The target is the bacterial ribonuclease VapC.

Target sequence: MSFVLDTDHCVAVLRGRLDVNRFVEPGAMLYITAITVSELIYGAHKSDRPEVHMAAIDELLAAVVVLPFDTSAARQTGQLKDGLRRAGLLPGEADLQIAGIVLSYGHTLVTHNRRHFERVPGLELVDWL

Starting antibody Fv, numbered sequentially along each chain: VH: QVQLQQSRAELARPGASVKMSCKASGYVFEDLSIQWVKQRPGQALEWIGYIDPEDGETKNNQKFKDKATLTADKSSSTAYMQLSSLTSDDSAVYYCARKFLRTAYWGQGTTLTVSS VL: DIVLTQSPAILSVTPGDSVSLSCRASQSVGYSLHWYQQRSHESPRLLITYAKTLASGIPSRFSGNGSGTDFTLNINSVETEDFGMYFCQQDDALPYTFGGGTKLEIK

This is the structural model for those sequences.
């Protein structure tokens, strides 16, 4: 079982509030999306101390695998967008792209923001917060 | 780049107190706990406790409850340990450390010698 | 308190040998067992975290195994810089504790 951390979980890890190693077997691959990387980098640049926040993000990136927003993820995202728009449930673009990436790999999304993702067909969710 | 710089060696008399420091740089000091560890010459390591610099909360090994007091100053990114009522058993090297994911950073250690 | 018992106390080896160091916990610590190296007059250095995960910057000749109460640190083809003390440490339960250490020395 492979897990993709959403941005909220990555922030919790960076702030020392979540130990992901207590939820997975040693050597299990943990993933994040390139979309989450973008959000973390934005947060660091917006902060009063960008350099130290960037260093913490680099430590996290050394411990996980970053999943790209590739063509397969883009196809998933486009299909989801139409379906959710027609149902009146369209979340923000970043959340759609994260869902598309996770679905294209068949992984489980780890998020505290269940409300944004629970309506995505076929997306498995867990919450470690 | 992450560095924990500890204060100089201390020489003290029995019954005195000393306060040693651990200055952190290269990361967000308040986000991660600082641990303190004792090592007598030729001996194993002993865990003293940790401090969460964000709110000053500590967890102490009961063995050191009345011996060590842990504090932190966010404005200087510095953790402190005060050792009280010193005896010869307190002569040791004291380390501060920070563990995060697959890394651990240790200070260089502060040697305390307690002699009459 | 969780007691960590390391064996052997001393390992005398020739560079190139492969060795196994043991750490046994007095009660289960799950995977919350970490291995440190300490060379003479230096601070400890993290080798293995969570029983099996290689720490950043550590050569792949180091590996860890085990869970619960029985843990092993393996060093394939010992190099001259590997001589020194090795400690296991648990952070499953307060107070955190260290093992008594294994000294790896040149034969």
């Amino acid at each position: 079982m492979s897990f993709v951390l959403d941005t909220d979980h990555c922030v919790a890890v960076l702030r020392g509030r979540l130990d992901v190693n207590r939820f997975v077997e040693p050597g299990a691959m943990l993933y994040i999306t390139a979309i989450t990387v973008s959000e973390l980098i934005y947060g660091a640049h917006k902060s009063d101390r960008p350099e130290v926040h960037m260093a913490a993000i680099d430590e996290l990136l050394a411990a996980v695998v970053v999943l790209p927003f590739d063509t397969s993820a883009a196809r998933q995202t486009g299909q989801l967008k139409d379906g959710l728009r027609r149902a009146g449930l369209l979340p923000g673009e970043a959340d759609l792209q994260i869902a598309g990436i996770v679905l294209s790999y068949g992984h489980t999304l780890v998020t505290h923001n269940r409300r944004h993702f629970e309506r995505v067909p076929g997306l498995e969710l867990v919450d470690w917060l | 780049q992450v560095q924990l710089q500890q204060s100089r060696a201390e020489l003290a008399r029995p019954g005195a107190s000393v306060k040693m420091s651990c200055k952190a740089s290269g990361y967000v000091f308040e986000d991660l706990s600082i641990q303190w560890v004792k090592q007598r010459p030729g001996q194993a390591l002993e865990w003293i406790g940790y401090i969460d610099p964000e709110d000053g909360e500590t967890k102490n090994n009961q063995k050191f409850k009345d011996k060590a007091t842990l504090t932190a100053d966010k404005s200087s990114s510095t953790a402190y340990m005060q050792l009280s009522s010193l005896t010869s058993d307190d002569s040791a090297v004291y380390y501060c450390a920070r563990k995060f994911l697959r890394t651990a950073y240790w200070g260089q250690g502060t040697t305390l010698t307690v002699s009459s | 308190d969780i007691v960590l018992t390391q064996s052997p106390a001393i390992l005398s080896v020739t560079p190139g040998d492969s060795v196994s160091l043991s750490c046994r916990a007095s009660q289960s610590v799950g995977y919350s067992l970490h291995w440190y190296q300490q060379r003479s007059h230096e601070s400890p250095r993290l080798l293995i975290t969570y029983a099996k995960t290689l720490a950043s910057g550590i050569p792949s000749r180091f590996s860890g195994n085990g869970s619960g109460t029985d843990f092993t640190l393996n060093i394939n083809s010992v190099e001259t810089e590997d001589f020194g003390m090795y400690f296991c440490q648990q952070d499953d339960a307060l107070p955190y504790t260290f093992g008594g250490g294994t000294k790896l020395e040149i034969k």

None of these binders has been made or assayed, so every structure and binding effect is a computed prediction.

## Mutant 1: VH 28 and VL 92

VH Val28Gly + VL Asp92Tyr versus the starting design, our first incumbent: a large predicted binding advantage to the incumbent. Val28, in CDR-H1, rests against target Val52 and His53, while Asp92, in CDR-L3, only grazes target Arg22. The mutant cannot be placed reliably on VapC. Glycine removes a packing side chain and tyrosine trades charge for bulk, so either could be responsible.

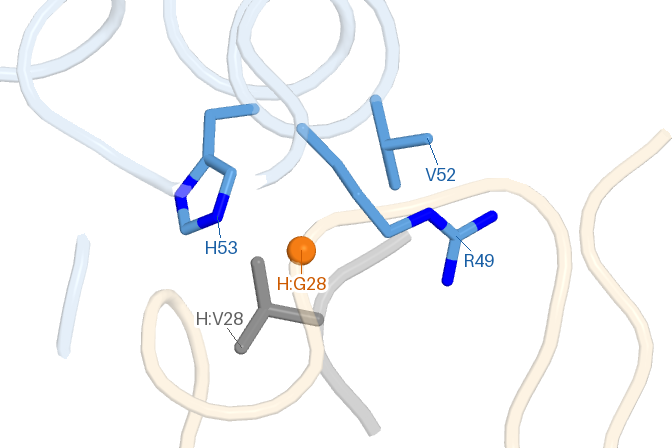
VH Val28Gly is shown near target Arg49, Val52 and His53, with the old side chain gray, the new one orange and target residues blue. The close-ups each come from a single predicted structure, whose polar contacts are dashed; the text counts only contacts that most of the models share.

## Mutant 2: VH 30 and VL 50

In silico, VH Glu30Tyr + VL Tyr50Leu should sharply lower affinity. Glu30, in CDR-H1, forms a salt bridge with target Arg49. Tyr50, in CDR-L2, hydrogen-bonds to target Asp19 and lies against Asn21. Tyrosine cannot supply the charge, nor leucine the hydroxyl. The binding mode becomes uncertain, though the two losses cannot be weighed separately.

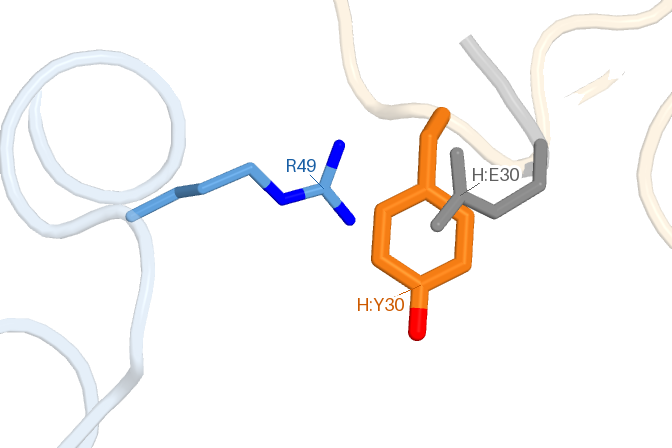
VH Glu30Tyr is shown by target Arg49, with the mutant laid onto the incumbent's pose.

## Mutant 3: VH 102 and VL 91

In the model, VH Arg102Tyr + VL Asp91Thr renders the binder less sticky toward VapC. Arg102, in CDR-H3, hydrogen-bonds to the backbone of target Ala62, and Asp91, in CDR-L3, brushes target Arg22. Both charges disappear and no trustworthy pose emerges. This mutant alone cannot say which swap matters.

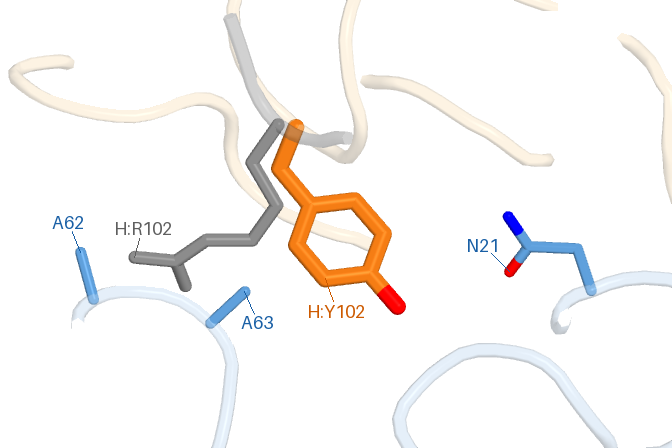
VH Arg102Tyr is shown with target Asn21, Ala62 and Ala63.

## Mutant 4: VH 100

VH Phe100Tyr versus the incumbent: predicted binding heavily favors the incumbent. Phe100, in CDR-H3, nestles against target Val13, Leu14 and Glu59. Adding just a hydroxyl leaves the complex poorly defined. The likely reason is that this largely nonpolar site offers the hydroxyl neither room nor a suitable partner.

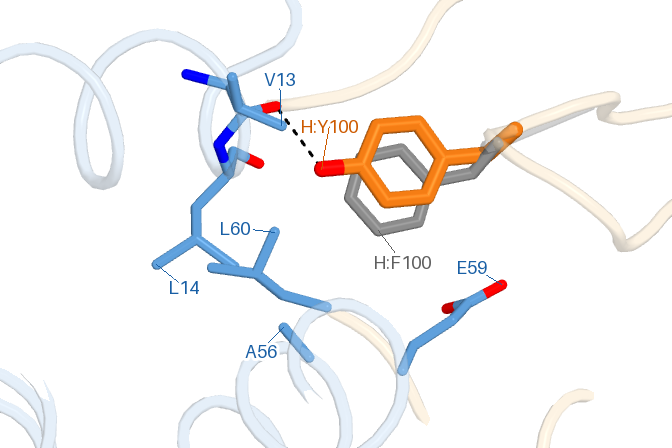
VH Phe100Tyr is shown among target Val13, Leu14, Ala56, Glu59 and Leu60.

## Mutant 5: VH 27

VH Tyr27Ile is expected to lower affinity substantially. Tyr27, in CDR-H1, makes only glancing contact with target Val52, yet the isoleucine mutant has no dependable placement. So slight a contact does not explain the result; the ring may instead support the shape of its own loop.

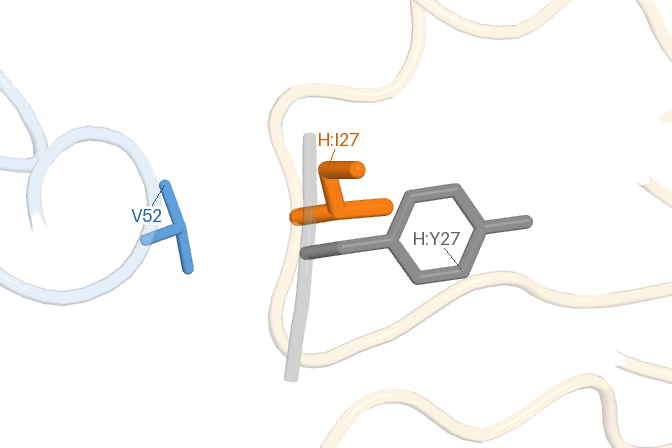
VH Tyr27Ile is shown beside target Val52.

## Mutant 6: VH 102

As modelled, VH Arg102Tyr alone makes the binder stickier, and this mutant becomes the incumbent. Arginine's hydrogen bond to the target Ala62 backbone gives way to a tyrosine that hydrogen-bonds to target Asn21 and packs against Asn21 and Ala63. A ring with a polar tip appears to suit this mixed surface.

VL Asp91 also gains a salt bridge with target Arg22. Mutant 3 differs only by VL Asp91Thr, which points to that swap as its liability, perhaps because threonine cannot form this bridge.

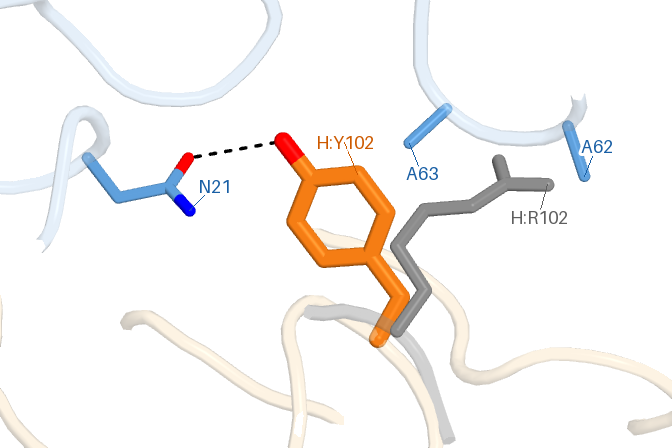
VH Arg102Tyr is shown alongside target Asn21, Ala62 and Ala63.

## Mutant 7: VH 28

VH Val28Arg versus the incumbent: a wide advantage to the incumbent in computed binding. Valine fits against target Val52 and His53, whereas arginine yields no convincing complex. Its length and charge may sit badly near target Arg15 and Arg49. Together with the less clear-cut glycine result in mutant 1, this suggests a need for a compact nonpolar side chain.

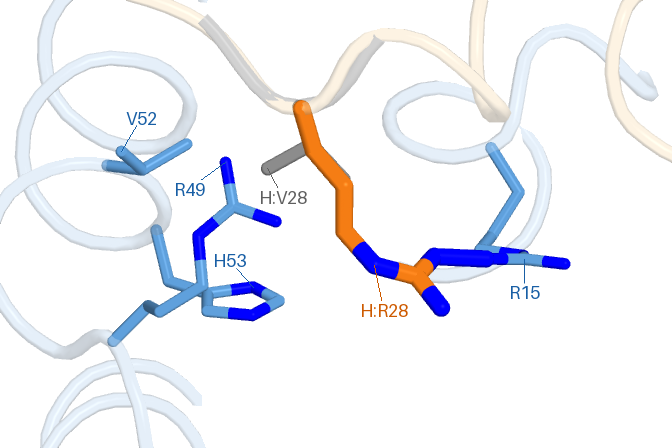
VH Val28Arg is shown with target Arg15, Arg49, Val52 and His53.

## Mutant 8: VL 93

In silico, VL Ala93Val should leave affinity about where it is. Neither alanine nor valine at this CDR-L3 position keeps steady contact with VapC, so the added methyl groups presumably have nothing on the target to pack against. The incumbent retains alanine.

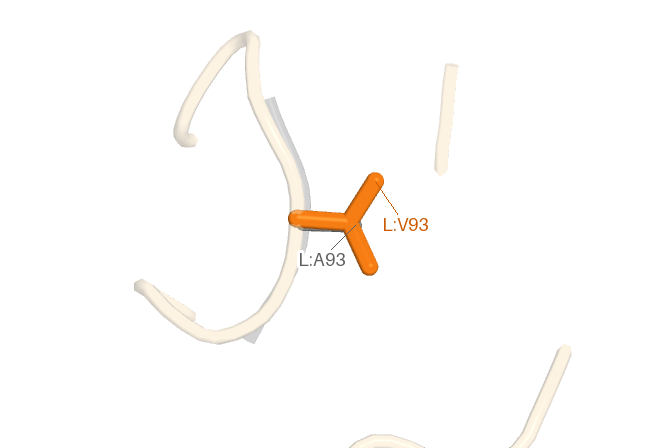
VL Ala93Val is shown, with no target residue close enough to be drawn.

## Mutant 9: VH 101

VH Leu101Phe is predicted to render the binder far less sticky. Leu101, in CDR-H3, tucks against Val13, Leu60 and Ala63 on the target's helices. With phenylalanine the pose is no longer reliable. Both residues are hydrophobic, so shape is the probable issue: a larger, flat ring may not fit where leucine does.

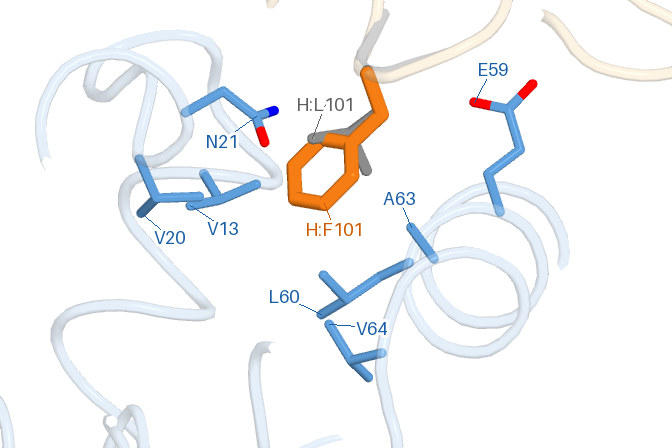
VH Leu101Phe is shown among target Val13, Val20, Asn21, Glu59, Leu60, Ala63 and Val64.

## Mutant 10: VH 103

VH Thr103Tyr versus the incumbent: the advantage in predicted binding goes to the incumbent. Thr103, in CDR-H3, hydrogen-bonds to target Glu59 in the starting design but now just skims it. Tyrosine adds packing against target Glu59 and Ala62. However, VH Tyr102 loses its hydrogen bond and packing with target Asn21, and VL Lys52 leaves target Pro26. The local gain seems to disturb how the whole Fv is seated.

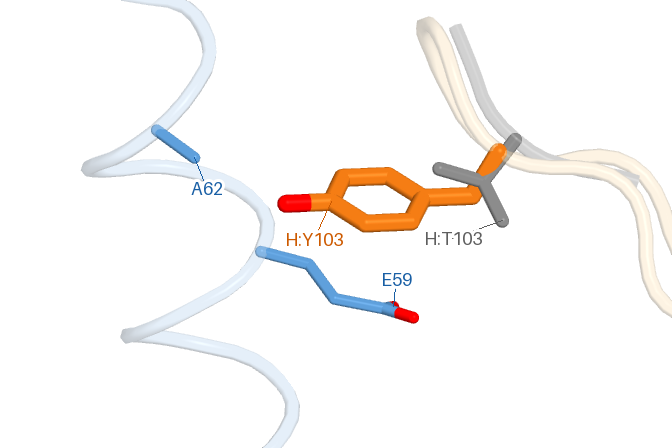
VH Thr103Tyr is shown next to target Glu59 and Ala62.

## Mutant 11: VH 103

By calculation, VH Thr103Asp should lower affinity greatly. Threonine's light contact with target Glu59 vanishes, plausibly because the two carboxylates repel. VH Leu101 also parts from target Val13, VL Lys52 from target Pro26, and VL Asp91 from its salt bridge with target Arg22. Both swaps at VH 103 cost contacts elsewhere, suggesting that a small, neutral residue serves best.

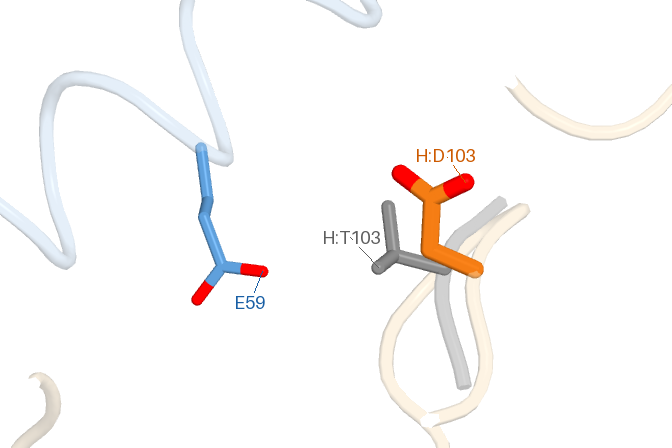
VH Thr103Asp is shown near target Glu59.

## Mutant 12: VL 31 and VL 50

In the model, VL Tyr31His + VL Tyr50Ser leaves the binder much less sticky. Tyr31, in CDR-L1, hydrogen-bonds to target Glu25 and covers Glu25 and Pro26. Tyr50 holds target Asp19 and Asn21. The shorter replacements may not reach these partners, and the docking becomes doubtful. As in mutant 2, Tyr50 changes alongside another residue, so its own share is unknown.

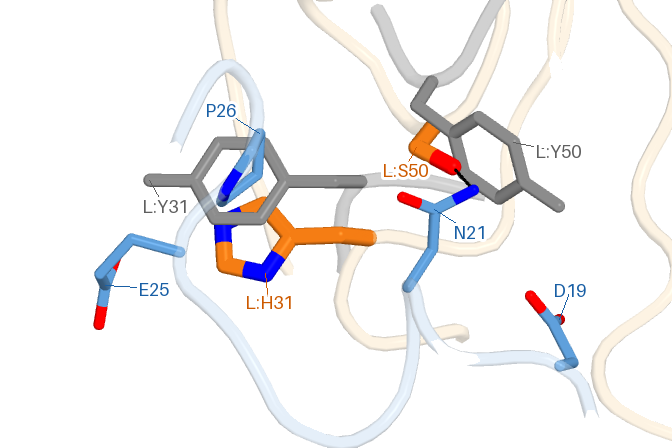
VL Tyr31His + VL Tyr50Ser is shown with target Asp19, Asn21, Glu25 and Pro26.

## Mutant 13: VH 31

VH Asp31Trp versus the incumbent: a predicted binding advantage to the mutant, which takes over. Asp31, in CDR-H1, both leans on target Arg15 and forms a salt bridge with it. Tryptophan gives up the bridge but keeps that packing and extends it to target Leu14, His53 and Ala56. Covering this broader, partly hydrophobic patch appears to outweigh an ion pair.

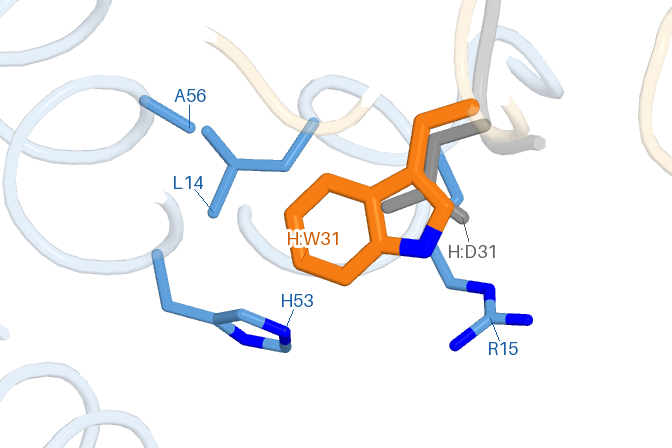
VH Asp31Trp is shown against target Leu14, Arg15, His53 and Ala56.

## Mutant 14: VH 27

In silico, VH Tyr27Pro should reduce affinity severely. Tyrosine still only grazes target Val52, and proline, like isoleucine, leaves the placement unresolved. Again the contacts offer little explanation. Both swaps remove the aromatic ring, consistent with a role in bracing CDR-H1, and proline also constrains the backbone.

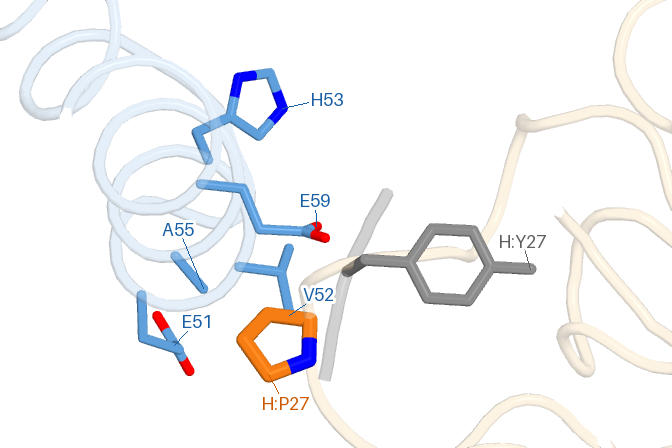
VH Tyr27Pro is shown near target Glu51, Val52, His53, Ala55 and Glu59, with the mutant laid onto the incumbent's pose.

## Mutant 15: VH 33 and VL 51

As computed, VH Ser33Lys + VL Ala51Ile renders the binder stickier, and both swaps enter the incumbent. Neither original residue touches VapC consistently. Lys33, in CDR-H1, just reaches target Gly16, while Ile51, in CDR-L2, packs against target Pro26. VL Tyr31 also gains contact with target Val24. Isoleucine is a natural partner for proline's nonpolar ring, but neither swap is tried alone, so the credit belongs to the pair.

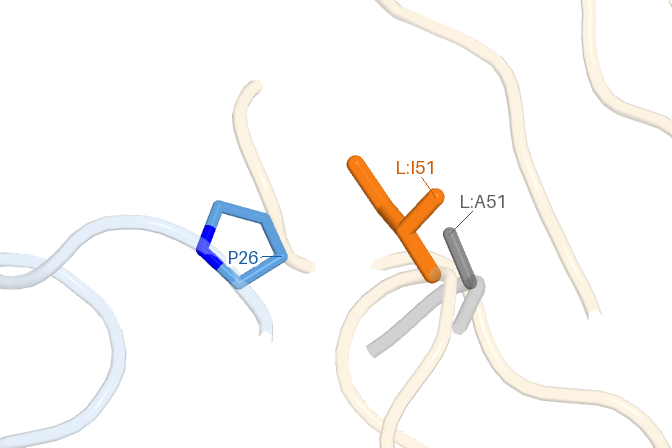
VL Ala51Ile is shown beside target Pro26.

## What VapC wants from a binder

The best design is mutant 15, carrying VH Asp31Trp + VH Ser33Lys + VH Arg102Tyr + VL Ala51Ile. It is predicted to bind far better than the starting Fv, with a confidently modelled interface.

Final sequence: VH: QVQLQQSRAELARPGASVKMSCKASGYVFEWLKIQWVKQRPGQALEWIGYIDPEDGETKNNQKFKDKATLTADKSSSTAYMQLSSLTSDDSAVYYCARKFLYTAYWGQGTTLTVSS VL: DIVLTQSPAILSVTPGDSVSLSCRASQSVGYSLHWYQQRSHESPRLLITYIKTLASGIPSRFSGNGSGTDFTLNINSVETEDFGMYFCQQDDALPYTFGGGTKLEIK

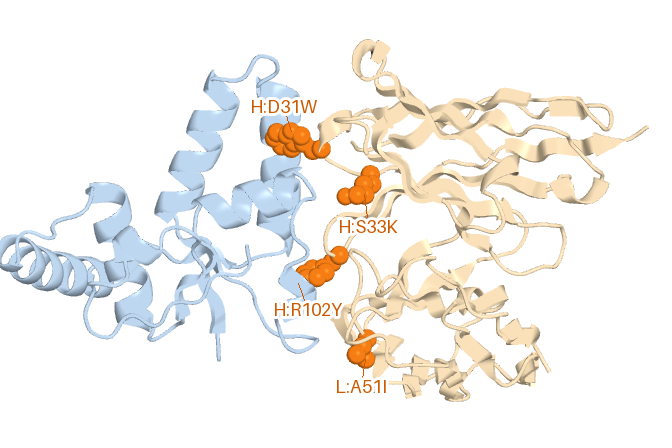
The whole final complex is shown with the target pale blue, the binder pale orange and side chains that differ from the start as orange spheres.

The predictions favor a closely fitted hydrophobic center, with VH Phe100 and Leu101 against the target helices bearing Val13, Leu14, Leu60 and Ala63. Around it they favor a broad aromatic at VH 31, a compact nonpolar residue at VH 28, and a tyrosine at VH 102 to meet target Asn21.

On the light chain, the favored design has VL Tyr31 and Tyr50 hydrogen-bonding to target Glu25 and Asp19 respectively, with VL Ile51 and Lys52 against target Pro26. Salt bridges complete the interface: VH Glu30 with target Arg49, VH Glu54 with target Arg15, VH Arg98 with target Glu59, and VL Asp92 with target Arg22. VL Asp91 now meets Arg22 through a backbone hydrogen bond and looks worth keeping. None of these residues is swapped in isolation, so their individual importance is less certain.

The predictions argue against a hydroxyl at VH 100, a ring at VH 101, a long positive side chain at VH 28, and bulk or negative charge at VH 103. They also favor keeping VH Tyr27, even though it hardly meets the target.